The target was a PHP domain-containing protein from a Clostridium species, possibly a single domain of a longer chain. PHP domains are best known as metal-dependent phosphoesterases. The binder was a nanobody, a single antibody domain that contacts its target mainly through three loops, CDR1, CDR2 and CDR3. Residues are numbered sequentially along each chain as shown.

Target sequence: MLMKGDFHMHSTCSDGNLSPTELVRYAKKRKVDIISLTDHNNCDGLDEAINEGKRSDIVVIPGVELSTKYKENRVHILGYFKDDSY

Starting nanobody sequence: QVQLVESGGGLVQAGGSLRLSCAASGYTDSILLMGWFRQAPGKEREGVAAMTEYNGRRLYADSVKGRFTISRDKGKNTVYLQMDSLKPEDTATYYCAAAVPYSDYDPFTHWGQGTQVTVSS

Predicted starting complex, target first:
């Protein structure tokens, strides 16, 4: 049934263990309908993930996790794009 | 906060049509997608249709494909569910839902109060 999602995923484009393609295929195998690839500080995997989402019938929302450190504190911000301007 | 208000439910004969509306207000810039769920008495709530803010991608449950159409009015933060060829099995309370990105497992974190759809044979 529809409407399972994961909006915080990392690929080999940052510190994840699966390529963007593999992440999408894994979501399909696990019957997740909607994902967002949010690699640290880059958008390098987004086109690959979105294209595989079309092939695998998985909705992929382009995203990014901006990671920074201010003094001794880590700051993480999740961003999601509403178009292809990434 | 995001608030969702459904309208358009009612009683209709089998084979008829209804159009549901859901208006979103509040901090709507955070919404990643909006969708429709339904729940019949004694049954689990099930996803019916969803539409993303990114590129307008649409998802449908198999039981409604070809009969229901989700659409949006981007200027009004409103989504619609056009329900055609209605069957008694479509009788349920229909809920609008919005996904906002601070949930790891259940993407739909905001819900309307529901609108009743009753399909008589």
């Amino acid at each position: 049934m529809l409407m399972k999602g994961d909006f915080h995923m990392h690929s080999t484009c940052s510190d994840g263990n699966l390529s963007p393609t593999e992440l999408v295929r894994y979501a399909k195998k696990r019957k997740v309908d909607i994902i967002s690839l949010t690699d640290h500080n880059n958008c390098d995997g987004l086109d690959e993930a979105i294209n595989e989402g079309k092939r695998s019938d998985i909705v992929v929302i382009p995203g990014v996790e901006l990671s920074t450190k201010y003094k001794e504190n880590r700051v993480h911000i999740l961003g999601y794009f509403k178009d292809d301007s990434y | 906060q995001v608030q969702l208000v459904e309208s358009g439910g009612g009683l209709v004969q089998a084979g008829g049509s209804l159009r549901l509306s859901c208006a979103a207000s509040g901090y709507t810039d955070s919404i990643l997608l909006m969708g429709w769920f339904r729940q019949a008495p004694g049954k689990e709530r099930e996803g019916v249709a969803a539409m993303t803010e990114y590129n307008g991608r649409r998802l449908y449950a198999d039981s409604v494909k070809g009969r229901f159409t989700i659409s949006r009015d981007k200027g009004k933060n409103t989504v619609y569910l056009q329900m055609d060829s209605l069957k008694p099995e479509d009788t349920a309370t229909y809920y609008c839902a919005a996904a906002v990105p601070y949930s790891d497992y259940d993407p739909f974190t905001h819900w309307g109060q529901g609108t009743q759809v009753t399909v008589s044979s």

The site on the target combined a greasy center with a charged rim. Phe7, Ile34, Val59, Ile61 and Tyr80 formed much of the center, with Met1 and Met3 to one side. Around them lay the acids Asp33, Asp57, Asp83 and Asp84 and the bases Lys4, Lys54 and Lys82. In the starting model, CDR1 leucines covered the center, CDR2 reached the rim through Tyr54 and Arg57, and CDR3 lay along Gly5 and Phe7.

Structures and outcomes alike were computed: every change in binding described here was predicted, and none was measured. Each mutant was compared with the incumbent, the best design up to that point.

Trial 1: D29S + L32H

This mutant carried two CDR1 mutations, D29S and L32H, and it underperformed the incumbent in silico. Leu32 had sat against target Phe7, Ile61 and Tyr80. His32 kept Ile61 and Tyr80 but exchanged Phe7 for Lys82. Residue 29 held its hydrogen bond to Lys82 through the binder's own backbone, with either side chain. A polar ring probably suited this greasy patch less well than leucine, although the pair was tested together. The starting design remained the incumbent.

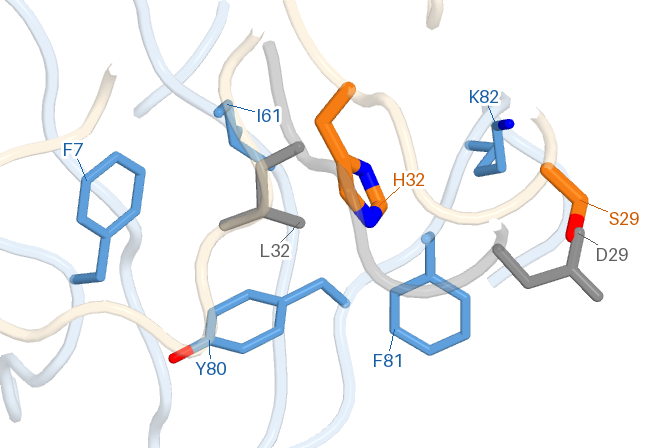
Close-up of L32H and D29S, with old side chains in gray, new ones in orange and target residues Phe7, Ile61, Tyr80, Phe81 and Lys82 in blue. The close-ups each come from a single predicted structure, whose polar contacts are dashed; some don't hold up in repeat predictions, and the text doesn't count them.

Trial 2: S103Q

The single CDR3 mutation S103Q matched the incumbent in silico. Ser103 had made no lasting contact with the target, and neither did Gln103 in this model. A longer polar side chain that stayed free of the surface would be expected to change little. The starting design stayed in place.

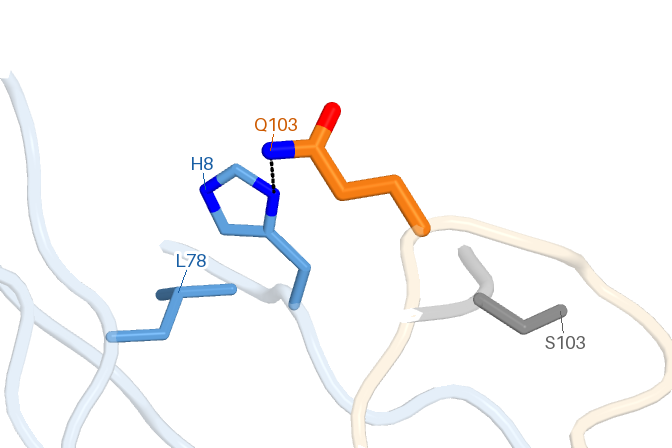
Close-up of S103Q, with the old binder laid onto the new pose, near target His8 and Leu78.

Trial 3: R57M + L59W

Two CDR2 mutations, R57M and L59W, were made together, and the mutant underperformed in silico. Arg57 had formed a salt bridge with target Asp57 and lain against Val59. Met57 spread over Gly53, Lys54, Ile58 and Val59 but could not pair with the acid, a role that binder Lys65 took up instead. Trp59 kept Val59, lost Ile34 and reached Met3 and Asp33. The bulk of tryptophan may have fitted poorly, but the two effects could not be separated. The starting design was retained.

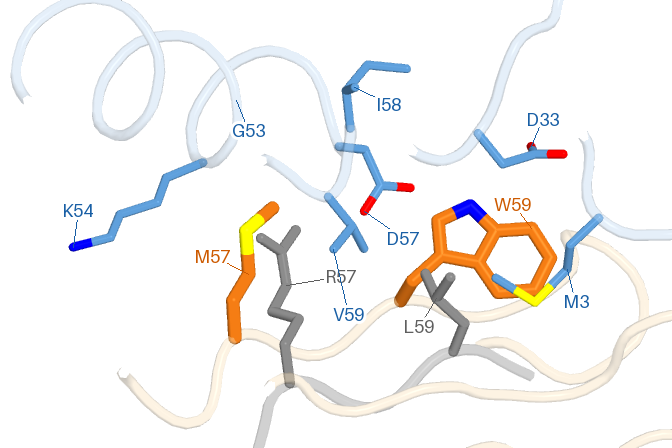
Close-up of R57M and L59W beside target Met3, Asp33, Gly53, Lys54, Asp57, Ile58 and Val59.

Trial 4: Y54F + R57Q

Y54F and R57Q, both in CDR2, were combined, and this mutant outperformed the incumbent in silico. Tyr54 had rested on target Ile50, Pro62, Lys82, Asp83 and Asp84, with a hydrogen bond to Asp84. Phe54 gave up that bond, kept all five neighbors and added Tyr86. Gln57 lost the salt bridge to Asp57, but its side chain hydrogen-bonded to the backbone of Ile58. Losing a hydroxyl and a charge may have left less to strip of water on binding; which mutation helped was not resolved. The double mutant became the incumbent.

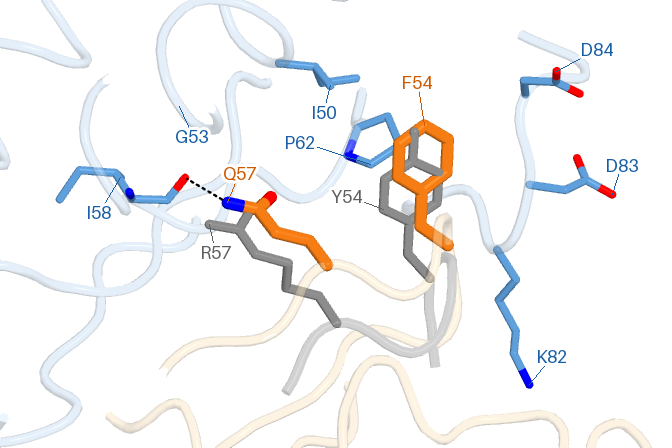
Close-up of Y54F and R57Q with target Ile50, Gly53, Ile58, Pro62, Lys82, Asp83 and Asp84.

Trial 5: D29S

D29S was made alone in CDR1, and in silico it was level with the incumbent. The hydrogen bond from residue 29 to target Lys82 was present before and after. Because the binder's backbone made it, the loss of the aspartate side chain could plausibly go unnoticed. This result also shifted suspicion for the first trial toward L32H, though the background had since changed. The incumbent kept Asp29.

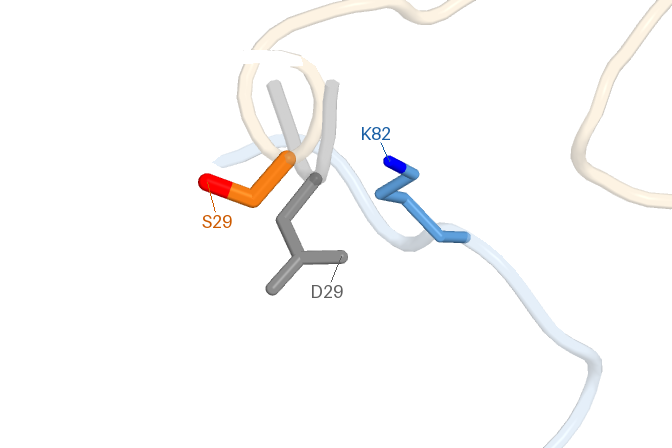
Close-up of D29S beside target Lys82.

Trial 6: T28V

The CDR1 mutation T28V performed on a par with the incumbent in silico. Thr28 had only skimmed target Lys82, whereas the backbone of Val28 formed a hydrogen bond to it. That extra bond brought no visible gain. The side chain itself sat at the edge of the interface, which probably explains why its change of polarity mattered little. Thr28 stayed.

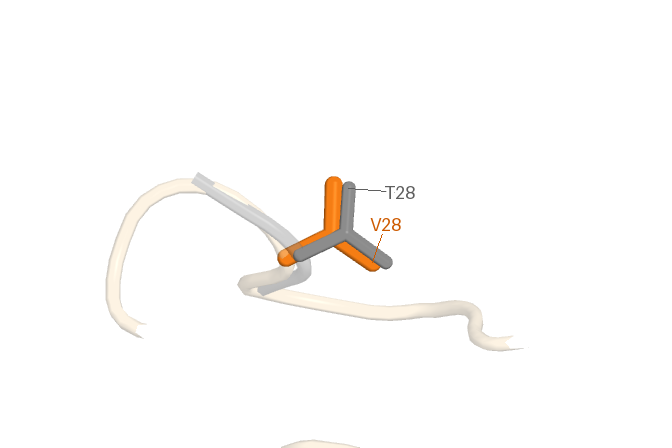
Close-up of T28V, where no target residue lies close enough to be drawn.

Trial 7: D29W

D29W, again in CDR1, neither outperformed nor underperformed the incumbent in silico. Even this change from a small acid to a large aromatic left the backbone hydrogen bond to target Lys82 intact, and the tryptophan side chain added no new listed partner. As with serine, the likely reason was that the backbone did the work here. The incumbent was unchanged.

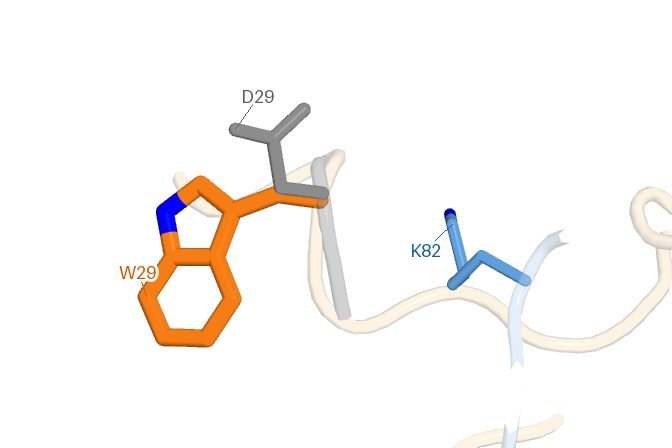
Close-up of D29W beside target Lys82.

Trial 8: E53L + D104N

E53L in CDR2 and D104N in CDR3 were tested together, and the mutant equaled the incumbent in silico. Glu53 had lain against target Lys82, while Leu53 made only slight contact there. Residue 104 lost a backbone-to-backbone hydrogen bond with Phe7, and Asn104 merely grazed Gly5 and Asp6. Binder Leu33 gained contact with Ile61, which may have offset these losses. Neither mutation was carried forward.

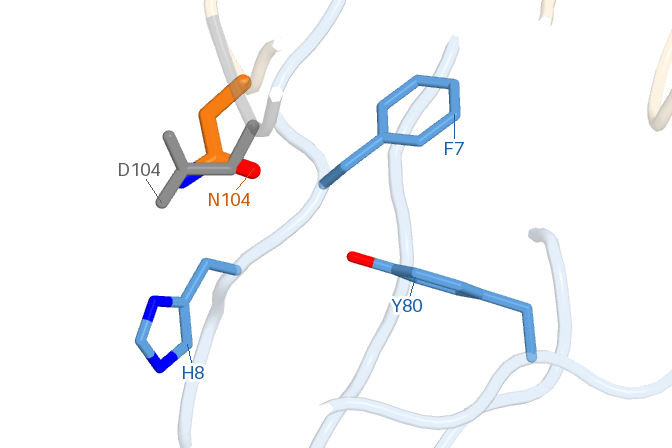
Close-up of D104N near target Phe7, His8 and Tyr80.

Trial 9: F54M

The CDR2 mutation F54M underperformed the incumbent in silico. Phe54 had covered target Ile50, Pro62, Lys82, Asp83, Asp84 and Tyr86. Met54 still reached the first four but lost Asp84 and Tyr86, and binder Leu32 lost its contact with Phe7. Methionine is greasy but not aromatic, so a flat ring was probably the better cover for this mixed patch. Phe54 remained in the incumbent.

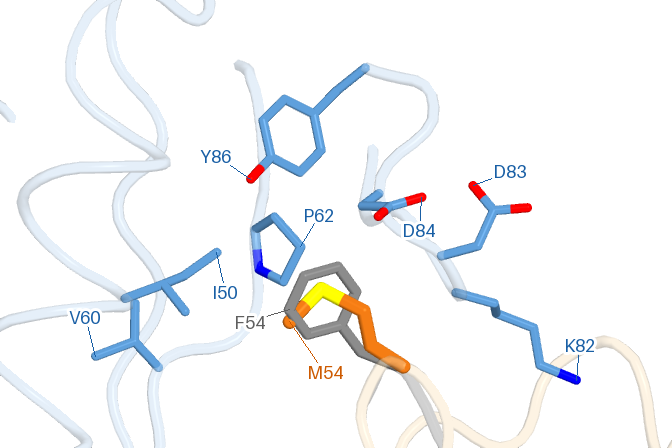
Close-up of F54M with target Ile50, Val60, Pro62, Lys82, Asp83, Asp84 and Tyr86.

Trial 10: T52S + S103Q

T52S in CDR2 was joined with S103Q in CDR3, and the pair outperformed the incumbent in silico. Thr52 had pressed on target Val59; the smaller Ser52 touched Val59 and Ile61 only lightly. Gln103 again found no lasting partner. Elsewhere, Leu33 gained Ile61, and the side chain of Gln57 added a hydrogen bond to the backbone of Gly53. Since S103Q alone had been neutral in the starting design, the smaller side chain at 52 was the likelier source of the gain, though not a proven one. Both mutations entered the new incumbent.

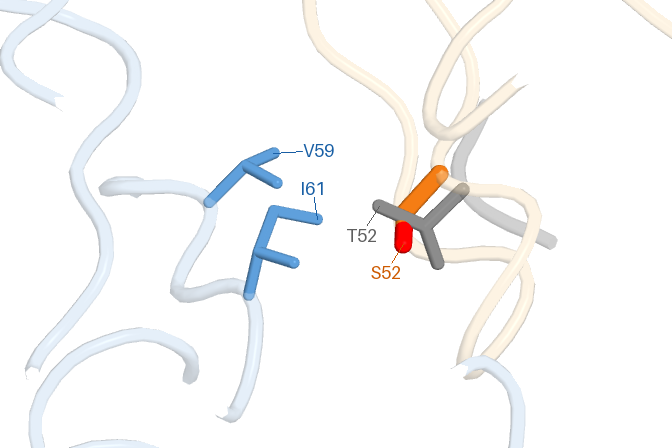
Close-up of T52S beside target Val59 and Ile61.

Trial 11: F54I + Y105L

F54I in CDR2 and Y105L in CDR3 were introduced together, and the mutant underperformed by a wide margin in silico. Ile54 kept target Pro62, Lys82 and Asp83 and gained Ile61, but lost Ile50, Asp84 and Tyr86. Residue 105 lost its backbone-to-backbone hydrogen bond with Gly5, leaving Leu105 in slight contact there. Both mutations removed an aromatic ring, which may be why the drop was large, but their shares were unknown. The incumbent stood.

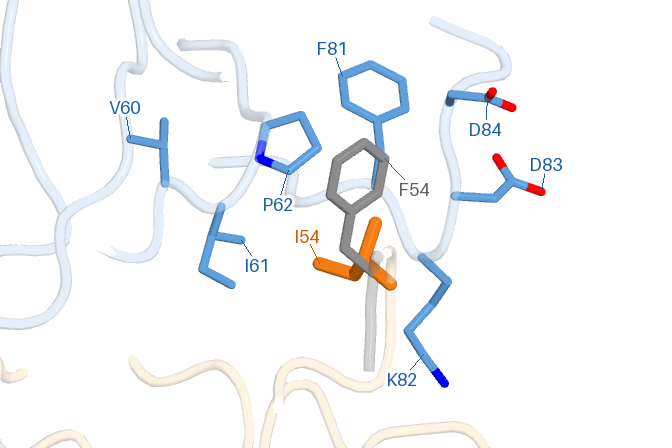
Close-up of F54I with target Val60, Ile61, Pro62, Phe81, Lys82, Asp83 and Asp84.

Trial 12: L33F

L33F, a single CDR1 mutation, fell far below the incumbent in silico. Leu33 had rested on target Ile34 and Ile61. Phe33 kept Ile34 and traded Ile61 for Phe7, so the contacts alone did not account for so large a loss. The simplest inference was size: the ring was probably too bulky for the space that leucine had filled. Leu33 was retained.

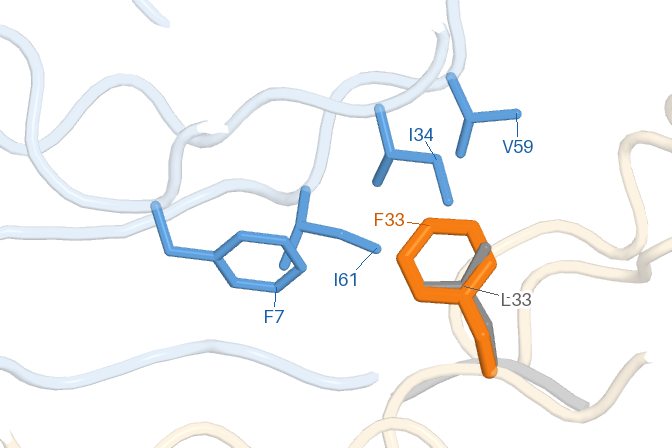
Close-up of L33F among target Phe7, Ile34, Val59 and Ile61.

Trial 13: L59Y + Y105S

This mutant paired L59Y in CDR2 with Y105S in CDR3 and greatly underperformed in silico. Leu59 had sat on target Asp33 and Val59; Tyr59 made only faint contact with Leu2 and Val59. Residue 105 again lost its backbone pairing with Gly5, and Gln57 lost its hydrogen bond to the backbone of Gly53. Tyrosine was perhaps too large and polar for the place of Leu59, but Y105S may have done equal harm. The incumbent was unaltered.

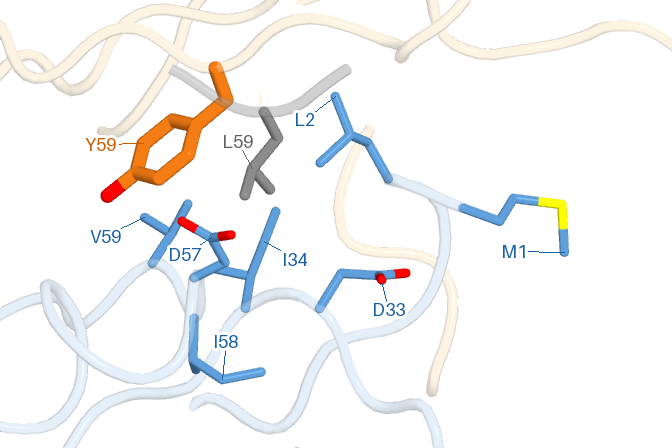
Close-up of L59Y with target Met1, Leu2, Asp33, Ile34, Asp57, Ile58 and Val59.

Trial 14: L32T + P107L

L32T in CDR1 and P107L in CDR3 were combined, and the result underperformed the incumbent in silico. Leu32 had covered target Phe7, Ile61 and Tyr80, of which Thr32 kept only Ile61. Leu107 held Phe7 and gained Ile34 but left Gly5, while binder Phe108 lost Ile34. The shorter, more polar threonine probably left part of the greasy center uncovered, although P107L could not be cleared. Neither mutation was kept.

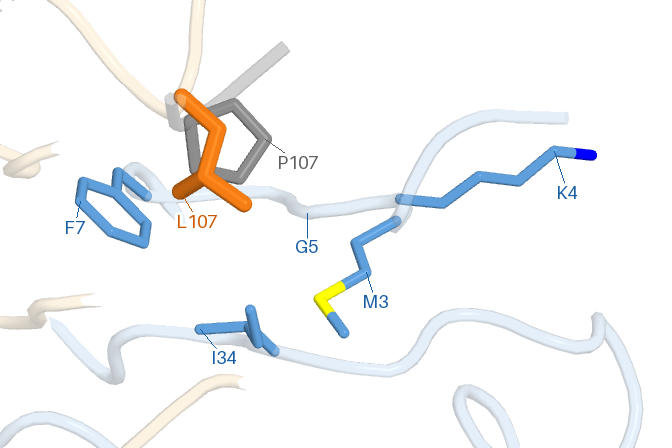
Close-up of P107L beside target Met3, Lys4, Gly5, Phe7 and Ile34.

Trial 15: S52N

The CDR2 mutation S52N underperformed heavily in silico. On contacts alone it looked favorable: Asn52 pressed on target Val59, and its side chain hydrogen-bonded to the backbone of Val60, where Ser52 had made only light contact. The one listed loss was that of Asp33 by binder Leu59. The contacts therefore did not explain the result; a larger polar group in a tight spot was a possible cause. Ser52 stayed.

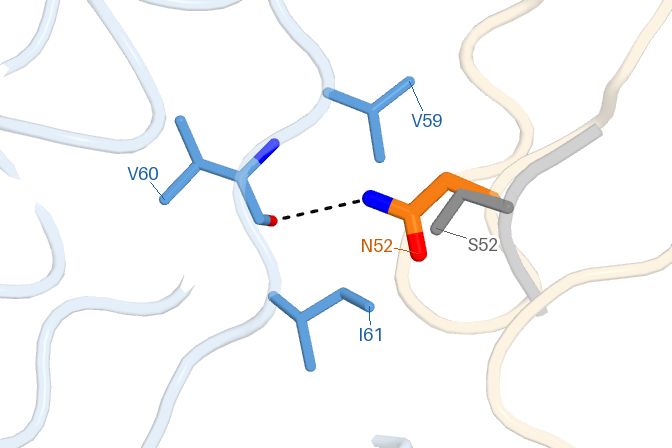
Close-up of S52N beside target Val59, Val60 and Ile61.

Trial 16: L33V

L33V, a single mutation in CDR1, outperformed the incumbent in silico. Val33 kept target Ile34 but gave up Ile61. Around it, Ser52 settled on Val59 and Leu59 gained Asp57, while Ala61 lost Met1. Valine is smaller than leucine and just as greasy, so a looser fit here may have let the neighboring CDR2 residues sit better. The mutant became the new incumbent.

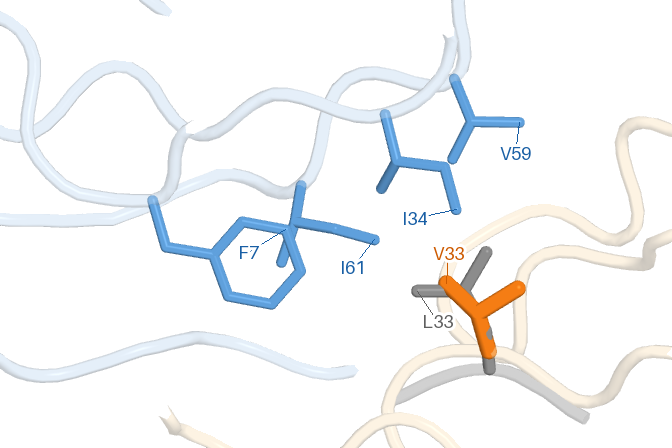
Close-up of L33V with target Phe7, Ile34, Val59 and Ile61.

Trial 17: L32I

L32I in CDR1 drew level with the incumbent in silico. Ile32 kept target Phe7 and Ile61 but lost Tyr80. Binder Pro101 gained Phe7, and Leu59 lost Asp33. Leucine and isoleucine are alike in size and greasiness, which probably explains the even result. Leu32 was kept.

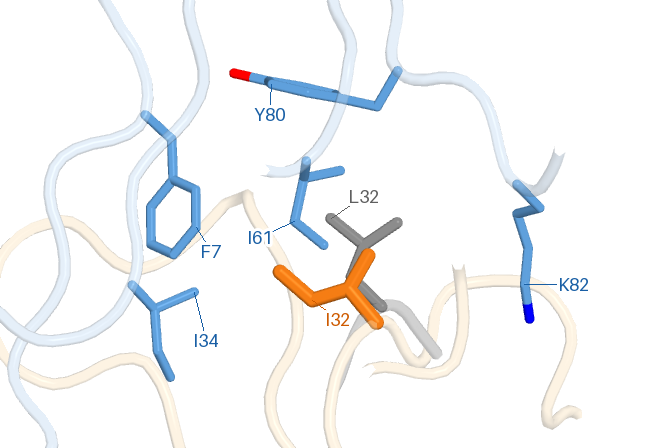
Close-up of L32I among target Phe7, Ile34, Ile61, Tyr80 and Lys82.

Trial 18: L32E + Q57R

L32E in CDR1 and Q57R in CDR2 were made together, and the mutant underperformed by a large margin in silico. Glu32 kept only Ile61 of the three target residues that Leu32 had covered. Arg57 formed a salt bridge with Asp57, but the hydrogen bonds from Gln57 to the backbones of Gly53 and Ile58 were gone. A negative charge facing a greasy patch was the likeliest fault, though the pair was not separated. The incumbent held.

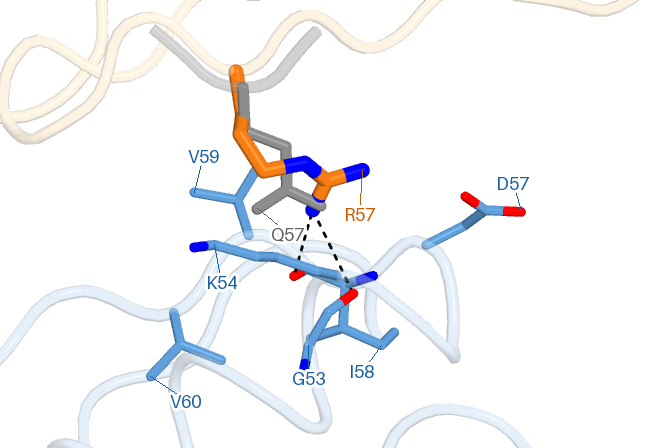
Close-up of Q57R with target Gly53, Lys54, Asp57, Ile58, Val59 and Val60.

The best design overall was the L33V mutant from Trial 16, which carried L33V + T52S + Y54F + R57Q + S103Q relative to the start. It outperformed the starting design by a wide margin in silico, and its modelled interface was a confident one. In that model Gln103, idle in earlier poses, reached target His8 and Leu78.

Best design sequence: QVQLVESGGGLVQAGGSLRLSCAASGYTDSILVMGWFRQAPGKEREGVAAMSEFNGQRLYADSVKGRFTISRDKGKNTVYLQMDSLKPEDTATYYCAAAVPYQDYDPFTHWGQGTQVTVSS

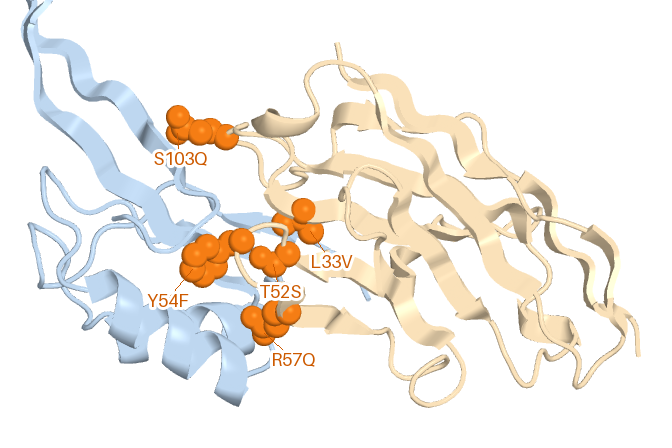
The whole final complex, with the target in pale blue, the binder in pale orange and the side chains that differ from the start as orange spheres.

What this target wants from a binder

The predictions favored a greasy, closely fitted center. Position 32 wanted leucine or isoleucine over target Phe7 and Ile61; histidine, threonine and glutamate all appeared in weaker mutants, each alongside another mutation. Position 33, against Ile34, favored valine over leucine and clearly rejected phenylalanine. At position 52, near Val59, small was best: asparagine failed despite an added hydrogen bond, and serine came in with a winning pair.

Position 54 favored phenylalanine, whose ring covered Ile50, Pro62 and the charged rim around Lys82. Methionine was worse, and isoleucine appeared in a much weaker pair. Position 57 was best served by glutamine, which bonded to the target's backbone; arginine and methionine did less well in combinations, so a salt bridge to Asp57 did not appear essential. Leucine was the safest choice at 59, since tryptophan and tyrosine appeared only in losing pairs. Tyr105 and Pro107 were also best left alone, with the same doubt.

Positions 28 and 29 tolerated change, as the backbone supplied the link to Lys82, and positions 53, 103 and 104 also looked forgiving. In the best model Asp106 formed a salt bridge with Lys4, and Phe108 covered Met3 and Ile34, but neither was varied. Overall, the predictions advised against bulk at 33 and 52, against charge at 32, and against trusting an added contact as proof of a better fit.